Interviewer: The target is a fatty acid kinase subunit A-like middle domain-containing protein from the Terrabacteria group: MKNRFDTQLLIEGHDLDEDVIHEGILNCAEGDCLLVVGDEDLIKVHYHTDTPWKVLEYAATQGDIHTIIIENMERQANGLHG

The starting binder is an antibody Fv: VH: QVQLQESGPGLVKPSETLSLTCTVSGFSIIGESWHWVRQAPGKGLEWLGVITESEKTFYNTPFTSRLTISVDTSKNQFSLKLSSVTAADTAVYYCARGDAGAFDHWGQGTLVTVSS VL: EIVLTQSPDFQSVTPKEKVTITCRASQSVIFLLHWYQQKPDQSPKLLIKHVDELESGIPSRFSGSGSGTDFTLTINSLEAEDAATYYCQQSNARPWTFGQGTKLEIK

In silico complex, binder last:
Amino acid sequence: MKNRFDTQLLIEGHDLDEDVIHEGILNCAEGDCLLVVGDEDLIKVHYHTDTPWKVLEYAATQGDIHTIIIENMERQANGLHG
Amino acid sequence: QVQLQESGPGLVKPSETLSLTCTVSGFSIIGESWHWVRQAPGKGLEWLGVITESEKTFYNTPFTSRLTISVDTSKNQFSLKLSSVTAADTAVYYCARGDAGAFDHWGQGTLVTVSS
Amino acid sequence: EIVLTQSPDFQSVTPKEKVTITCRASQSVIFLLHWYQQKPDQSPKLLIKHVDELESGIPSRFSGSGSGTDFTLTINSLEAEDAATYYCQQSNARPWTFGQGTKLEIK
């Protein structure tokens, strides 16, 4: 399985730009199923990647990151705790 | 394997529109980001802009009023139009694929000369 | 706009020696810093992505290091074929920018 980690988080801040963050995530990590939605104060990120730590490092430069959930989908597909 | 090839006129008159096409082979253009970069003779590299995987465009500041990047998915091509050219626009123009913020595949480049 | 300043602009080097090229960013690019090699009349070639990730097919004598604003490309035991111009590039903030280039020549 490629892009094993289902990576979700919230970015809280000011003057957040969905397009900037969308592109920034694509610049920092290979993956698929990127979703970046929200407003200038709060953005939700969803991404499938094998390098979730790179996403977190980038996102932390954009605002206060929280509600971080990372699940290993390959383990889940094999009946294991993800 | 991914291959990119620029095509278009090598000579453009001042005040006219420079038009180039990048043909992508060995890979689908859909779902990737595609860039134009240029290099004036004897000078460094200059990023012009991108068309993203979602077909949004972003242009370097000096070019926002003159540059258009577009994609034709049926031909697996993307293109550049730069209007109102001057001698300062003489350069080798490269198309490139974006990958994680870097340019991992480049065309061979095509020299465009702006001259009367 | 993030300005990338390379040092040196030019260096005449002897084969088998270690070569170090620096890139300094006017503001942090975290790890979104990449290196390219360009030989005369050729397209740039990606050497290193994300500071230190060597691209497939690039010789192991090339390495990168740094973070934030200060980055280094190292060529350990220079080969004659490494005579080229080297560029750093950042992708942390639009517009994407390149350093001015460092030209290496063989003595």
């Amino acid at each position: 399985m490629k892009n094993r980690f289902d990576t979700q988080l919230l970015i809280e801040g000011h003057d957040l730009d969905e397009d900037v963050i969308h592109e920034g995530i694509l610049n920092c990590a290979e993956g698929d199923c990127l979703l970046v939605v929200g407003d200038e104060d709060l953005i939700k990120v969803h991404y499938h990647t094998d390098t979730p730590w790179k996403v977190l490092e980038y996102a932390a430069t954009q605002g206060d990151i929280h509600t971080i959930i990372i699940e290993n989908m390959e383990r889940q597909a094999n009946g294991l705790h993800g | 394997q991914v291959q990119l090839q620029e095509s278009g006129p090598g000579l453009v008159k001042p005040s006219e529109t420079l038009s180039l096409t990048c043909t992508v082979s060995g890979f689908s253009i859909i779902g990737e980001s595609w860039h134009w970069v240029r290099q004036a003779p004897g000078k460094g590299l200059e990023w012009l802009g991108v068309i993203t995987e979602s077909e949004k465009t972003f242009y370097n500041t000096p070019f926002t009023s003159r540059l258009t990047i577009s994609v034709d998915t049926s031909k697996n091509q993307f293109s550049l139009k730069l209007s109102s050219v001057t001698a300062a626009d003489t350069a080798v123009y490269y198309c490139a694929r974006g990958d994680a913020g870097a340019f991992d595949h480049w065309g061979q480049g095509t020299l465009v000369t702006v001259s009367s | 706009e993030i300005v990338l300043t390379q040092s040196p602009d030019f260096q005449s080097v002897t084969p088998k020696e270690k070569v170090t090229i620096t890139c300094r960013a006017s503001q942090s690019v975290i790890f979104l810093l990449h290196w390219y090699q360009q030989k005369p009349d050729q397209s740039p070639k990606l050497l290193i992505k994300h500071v230190d990730e060597l691209e497939s097919g690039i010789p192991s004598r090339f390495s990168g290091s740094g973070s934030g604003t200060d980055f280094t490309l190292t060529i350990n035991s220079l080969e004659a074929e490494d005579a080229a111009t080297y560029y750093c590039q950042q992708s942390n903030a639009r517009p994407w920018t390149f350093g001015q280039g460092t030209k290496l020549e063989i003595k």

Where do they meet?

Designer: On a helical surface spanning target Asp19 to Cys28 and Lys54 to Thr61, plus loop residues Ala29 and Glu30. All structures and binding effects here are inferred by computation, not observed. Binder residues are marked heavy or light and numbered sequentially along each chain; unmarked residues are the target's.

Interviewer: Heavy Lys56 forms a salt bridge with Asp19, and light Ile30 rests against Tyr58 and Thr61. If heavy K56R and light I30W go in, is the modelled complex more or less stable?

Designer: Less stable, by prediction, so the start remains the incumbent, our best design so far. No reliable pose emerges. Arginine keeps the charge and tryptophan adds considerable bulk, but either mutation could be responsible.

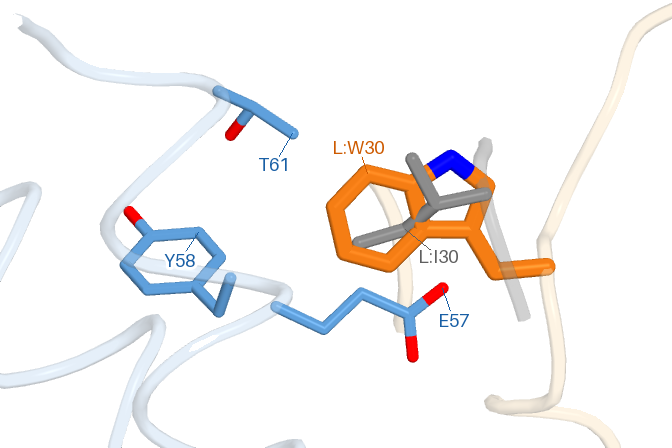
Light I30W near Glu57, Tyr58 and Thr61, with the old side chain gray, the new one orange and target residues blue. Here and below, any dashes link polar atoms that lie close in one sampled model; the text follows the consensus of the predictions, so the two can differ.

Interviewer: Heavy Glu53 hydrogen-bonds to His22. Light His50 touches Cys28 and hydrogen-bonds to Lys54 and the Asn27 backbone. Do heavy E53W and light H50Y improve predicted affinity?

Designer: No, predicted affinity drops, and the binder's placement is uncertain. The larger rings may be unable to reproduce those hydrogen bonds.

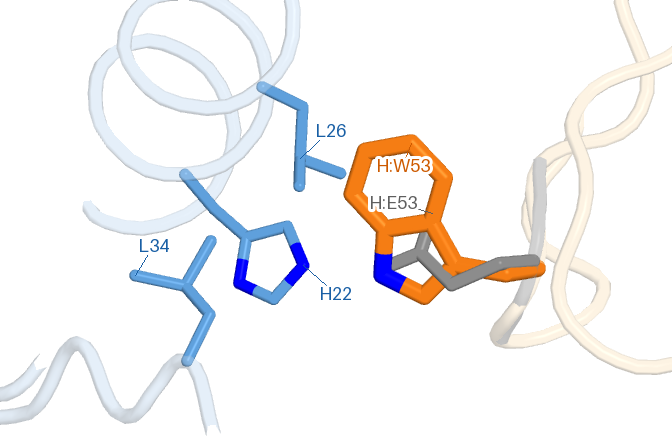
Heavy E53W laid onto the incumbent's pose, near His22, Leu26 and Leu34.

Interviewer: Light Leu32 contacts Cys28, while light Asn92 grazes Tyr58. Following light L32I and N92G, how does the design compare with the incumbent?

Designer: It is expected to bind worse, with no dependable contacts to inspect. Isoleucine branches closer to the backbone and glycine adds flexibility, so either might unsettle its loop.

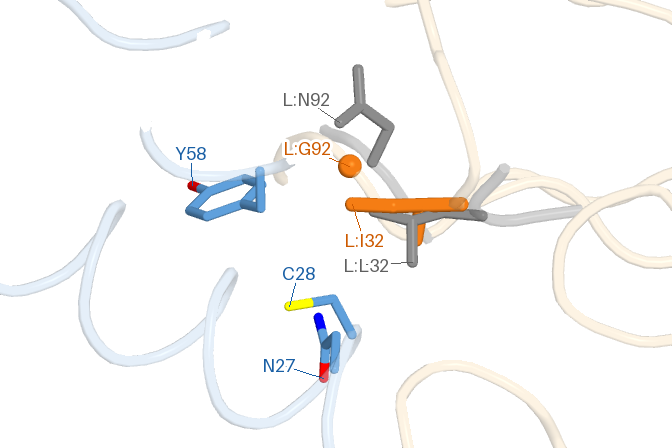
Light L32I and N92G beside Asn27, Cys28 and Tyr58.

Interviewer: Does light H50E alone, replacing the histidine that meets Asn27, Cys28 and Lys54, improve computed binding?

Designer: No, computed binding is worse, and the pose is unresolved. Glutamate might seem a natural partner for Lys54, but its charged side chain cannot donate a hydrogen bond, which the Asn27 backbone may need.

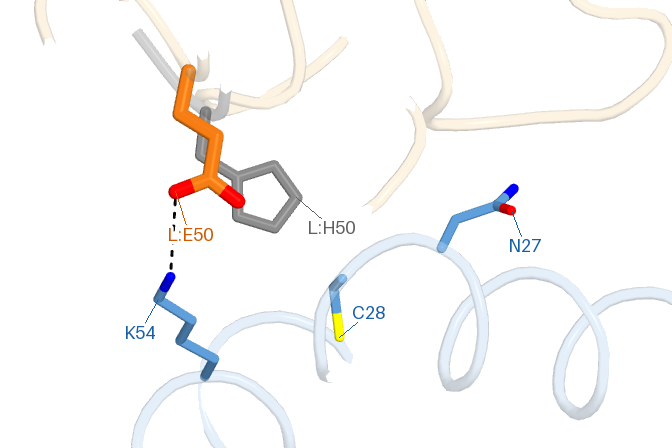
Light H50E beside Asn27, Cys28 and Lys54.

Interviewer: Heavy Ala100, in CDR-H3, only brushes Leu26, Asn27 and Glu30. Suppose heavy A100L is present. Is this predicted to be a poorer binder?

Designer: No, a far better one in the prediction, and it becomes the incumbent. Leucine lies against Ala29 and Glu30, probably covering loop surface that alanine cannot reach. Glu30 loses its salt bridge with light Lys49, but also its closeness to the like-charged heavy Asp99.

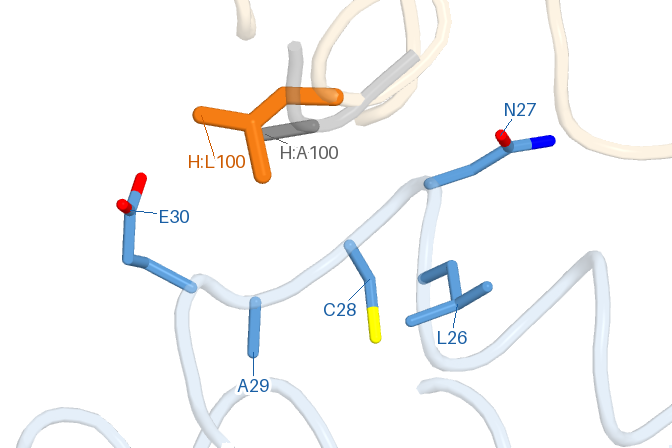
Heavy A100L beside the target stretch from Leu26 to Glu30.

Interviewer: Heavy Glu53 now touches Leu26 as well as His22, and heavy Lys56 still pairs with Asp19. Predict the direction in which heavy E53V and K56S shift affinity.

Designer: Downward; predicted affinity falls steeply. The geometry is uncertain, but both replacements are shorter and uncharged, so CDR-H2 plausibly loses its polar links to the helix.

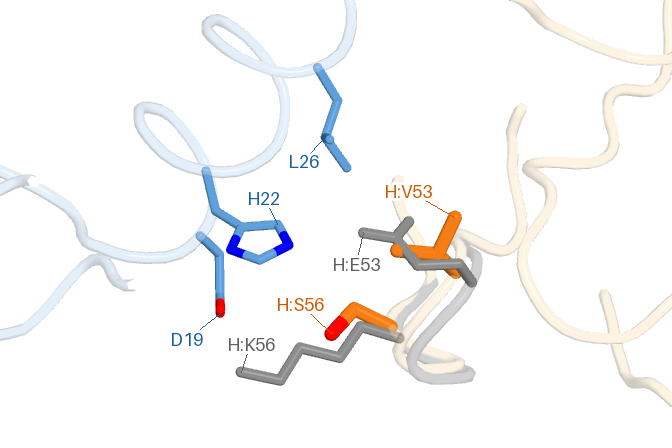
Heavy E53V and K56S laid onto the incumbent's pose, near Asp19, His22 and Leu26.

Interviewer: Light Phe31 sits against Cys28, Lys54 and Glu57, and the backbone of light Ser91 hydrogen-bonds to Asn27. With light F31L and S91R, is the modelled complex more or less stable?

Designer: Far less stable, as modelled, with no convincing arrangement. Leucine lacks the ring's broad face, and arginine may crowd Asn27, though their effects cannot be separated.

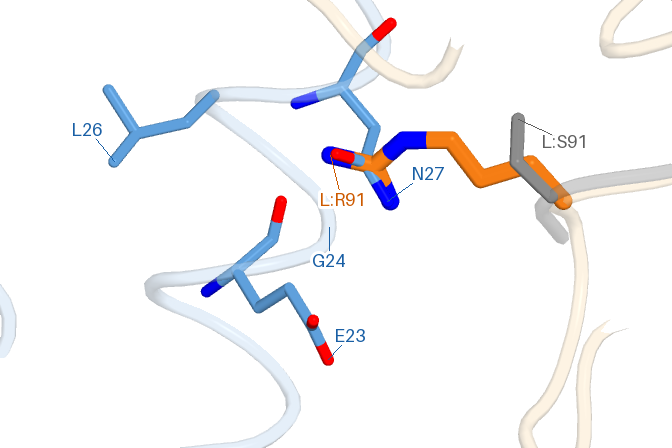
Light S91R laid onto the incumbent's pose, near Glu23, Gly24, Leu26 and Asn27.

Interviewer: Light His50 retains its contacts with Asn27, Cys28 and Lys54. Can you tell me whether light H50E improves predicted affinity with heavy Leu100 present?

Designer: No, predicted affinity drops sharply, and no pose is trustworthy. The added packing in CDR-H3 apparently cannot make up for this substitution.

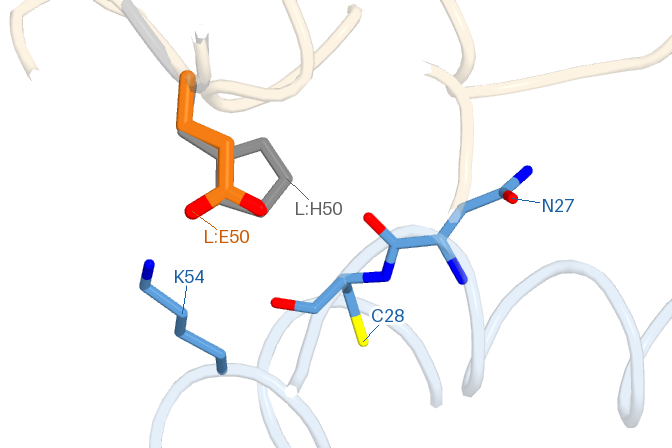
Light H50E laid onto the incumbent's pose, near Asn27, Cys28 and Lys54.

Interviewer: Heavy K56N replaces the lysine paired with Asp19, and light F31P replaces the ring against Cys28, Lys54 and Glu57. How does that design compare?

Designer: It is predicted to bind far worse, and its contacts cannot be assigned. Asparagine cannot form a salt bridge, while proline removes aromatic surface and may distort CDR-L1.

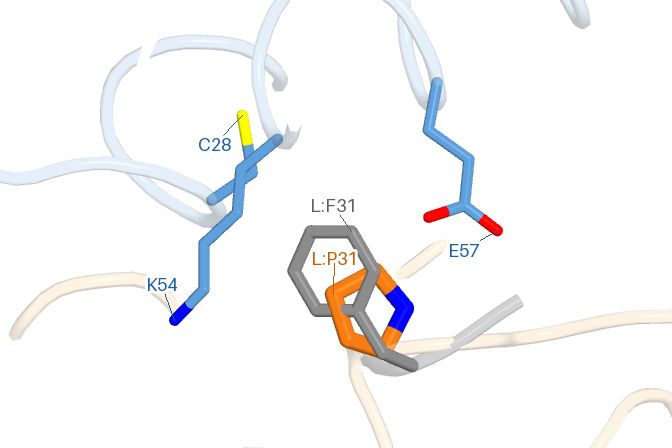
Light F31P laid onto the incumbent's pose, near Cys28, Lys54 and Glu57.

Interviewer: Light Ile30 now contacts Glu57 and Tyr58, and light Arg94 forms a salt bridge with Glu23. Do light I30A and R94F improve computed binding?

Designer: Yes, computed binding goes up greatly, and both join the incumbent. Light Ala30 touches Glu57, and light Phe94 lies against Glu23. Heavy Thr52 gains contact with Glu23, and heavy Phe58 with Val20.

There are costs: light Ser91 loses its bond to Asn27, light Trp96 leaves Glu23, and heavy Glu53 approaches that same acidic residue. The interface may resettle with packing that outweighs these and the lost salt bridge, but neither mutation can take sole credit.

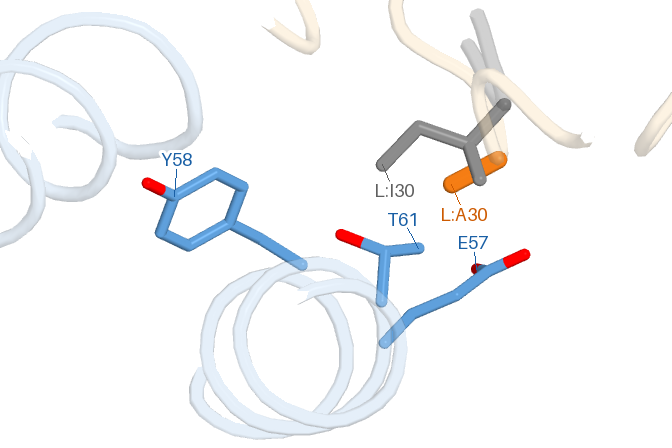
Light I30A beside Glu57, Tyr58 and Thr61.

Interviewer: Heavy Phe58 now covers Asp19, Val20 and Glu23, while light Asn92 touches and hydrogen-bonds to Thr61. Suppose heavy F58H and light N92V are present. Do you expect a poorer binder?

Designer: Yes, a poorer one is predicted. Histidine only skims Val20 and Glu23, and valine contacts Tyr58 and Thr61 without the hydrogen bond. Reduced packing near Val20, the missing bond, or both could explain it.

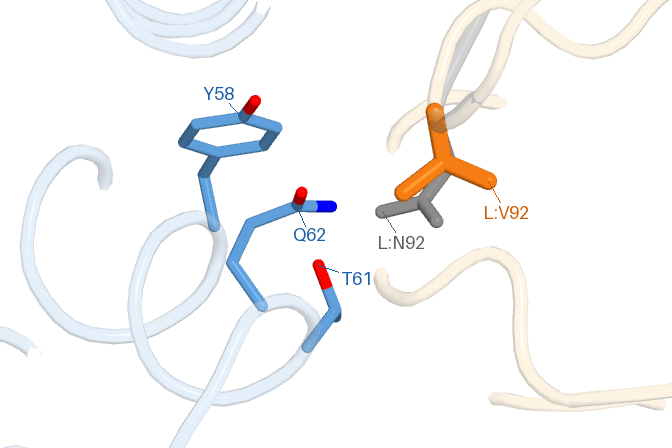
Light N92V beside Tyr58, Thr61 and Gln62.

Interviewer: Light His50 currently touches Cys28 and bonds to Lys54, and light Phe94 rests on Glu23. Predict which way light H50M and F94I shift affinity.

Designer: Downward, by a large predicted margin. Methionine keeps the Cys28 contact but loses the Lys54 bond, and isoleucine finds no consistent partner. Light Leu32 also loses a contact with Tyr58. Hydrophobicity alone seems insufficient for at least one of the mutated positions.

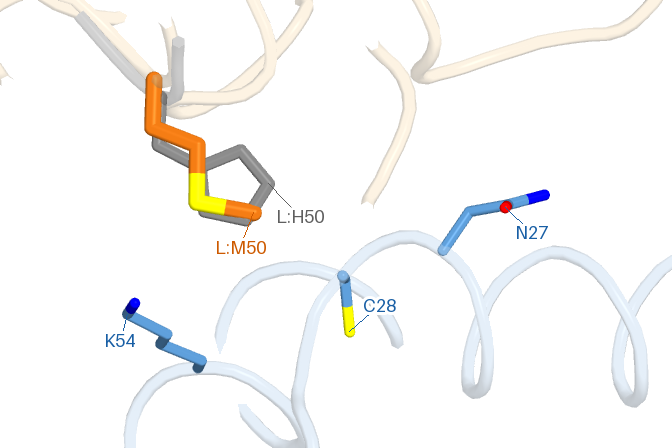
Light H50M beside Asn27, Cys28 and Lys54.

Interviewer: Take heavy Lys56, paired with Asp19, and light Phe31, against Cys28, Lys54 and Glu57. If heavy K56R and light F31R go in, is the modelled complex more or less stable?

Designer: Much less stable, by prediction, and without a settled pose. Light Arg31 would put positive charge near Lys54, a plausible penalty, although the heavy mutation may contribute.

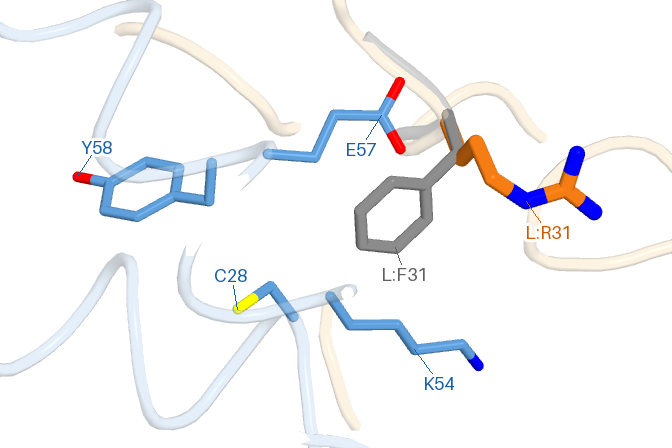
Light F31R laid onto the incumbent's pose, near Cys28, Lys54, Glu57 and Tyr58.

Interviewer: Heavy Thr52 contacts Glu23, and heavy Gly101 just reaches Asn27. Do heavy T52V and G101L improve predicted affinity?

Designer: No, predicted affinity drops greatly. With no reliable structure, I can only suggest that leucine crowds the approach to Asn27, or that losing threonine's hydroxyl is costly beside Glu23.

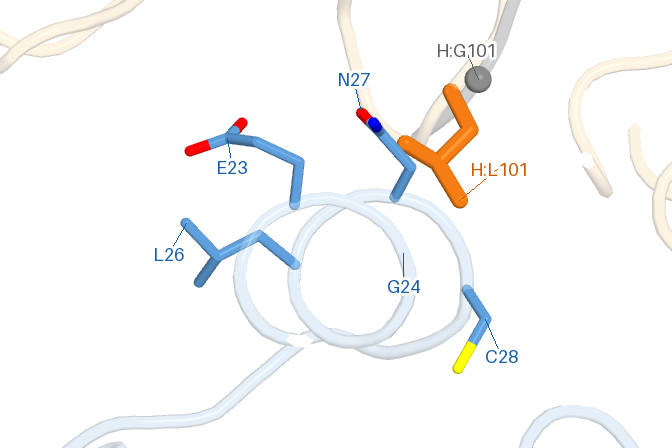
Heavy G101L laid onto the incumbent's pose, near Glu23, Gly24, Leu26, Asn27 and Cys28.

Interviewer: Heavy Ser54 hardly meets Glu23, and light Asn92 hydrogen-bonds to Thr61. Following heavy S54R and light N92L, how does the design compare with the incumbent?

Designer: It is predicted to bind better and takes over. Heavy Arg54 forms a salt bridge with Asp19 and both touches and hydrogen-bonds to His22. Light Leu92 lies against Tyr58 and Thr61, and the heavy Gly101 backbone gains a bond to Asn27. Meanwhile, heavy Lys56 loses its salt bridge, heavy Phe58 leaves Glu23, and light Leu32 leaves Tyr58.

Arginine's reach and charge likely suit this acidic helix, but its effect is not isolated. Light Val92 touches the same residues as leucine in a losing design, so those contacts alone guarantee nothing.

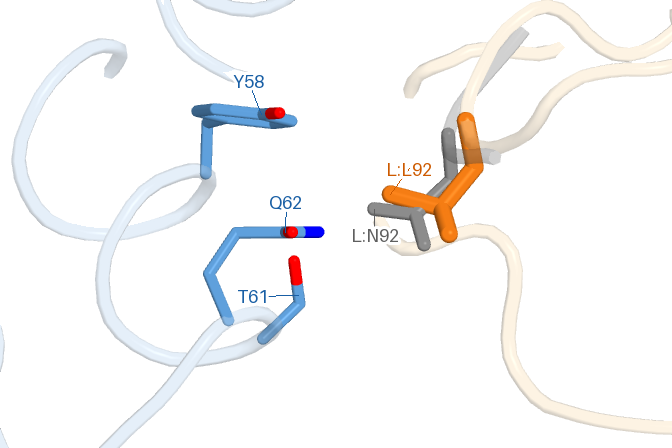
Light N92L beside Tyr58, Thr61 and Gln62.

Interviewer: Heavy Gly101 bonds to Asn27 through its backbone, and light His50 engages Asn27, Cys28 and Lys54. Do heavy G101A and light H50E improve computed binding?

Designer: No, computed binding is far worse, and the pose is undetermined. Light H50E is unfavorable alone in earlier designs and may suffice here, so alanine's effect remains unknown.

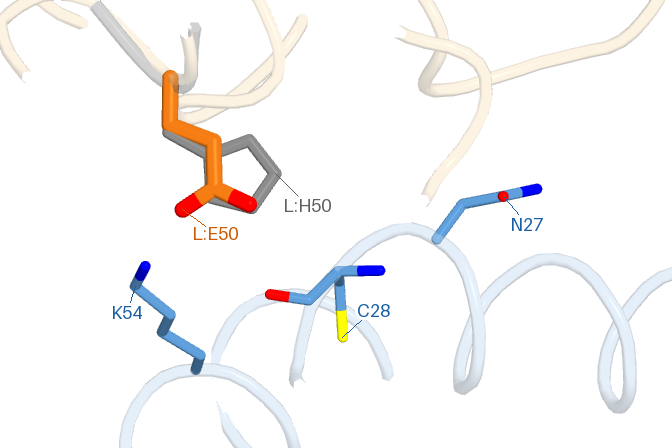
Light H50E laid onto the incumbent's pose, near Asn27, Cys28 and Lys54.

Interviewer: Which design is best overall?

Designer: The one carrying heavy S54R and A100L with light I30A, N92L and R94F. It has a confidently modelled interface and is predicted to bind far better than the start: VH: QVQLQESGPGLVKPSETLSLTCTVSGFSIIGESWHWVRQAPGKGLEWLGVITEREKTFYNTPFTSRLTISVDTSKNQFSLKLSSVTAADTAVYYCARGDLGAFDHWGQGTLVTVSS VL: EIVLTQSPDFQSVTPKEKVTITCRASQSVAFLLHWYQQKPDQSPKLLIKHVDELESGIPSRFSGSGSGTDFTLTINSLEAEDAATYYCQQSLAFPWTFGQGTKLEIK

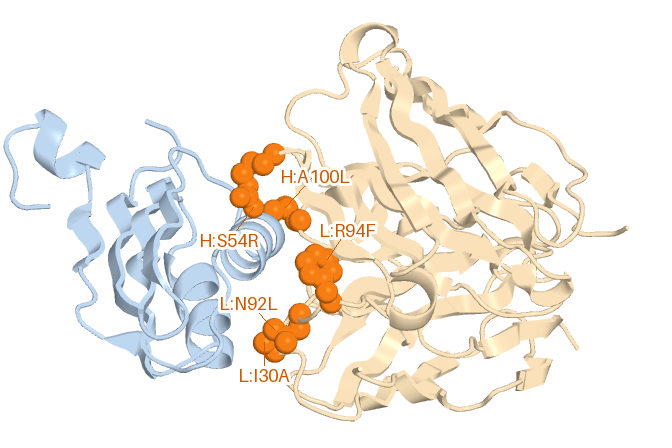
The whole final complex, with the target pale blue, the binder pale orange and side chains that differ from the start as orange spheres.

Interviewer: What does this target want from a binder?

Designer: Most clearly, the predictions favor the hydrophobic reach of heavy Leu100 toward Ala29 and Glu30, and the hydrogen-bonding ring of light His50 between Asn27 and Lys54.

The rest comes from paired mutations and modelled contacts. Along the helix from Asp19 to Asn27, the predictions favor long, positive heavy Arg54 and Lys56, polar heavy Thr52 and Glu53, and aromatic heavy Phe58, light Phe94 and light Trp96, with heavy Gly101 offering its backbone. Around Cys28 and the other helix, they favor small light Ala30, aromatic light Phe31, aliphatic light Leu32 and Leu92, and acidic light Glu53 opposite Lys54.

They disfavor glutamate in place of light His50 and, less certainly, bulk at heavy Gly101 or loss of the phenyl rings at light Phe31, light Phe94 and heavy Phe58. Matching charges is not enough here: both large predicted gains give up a salt bridge while adding packing.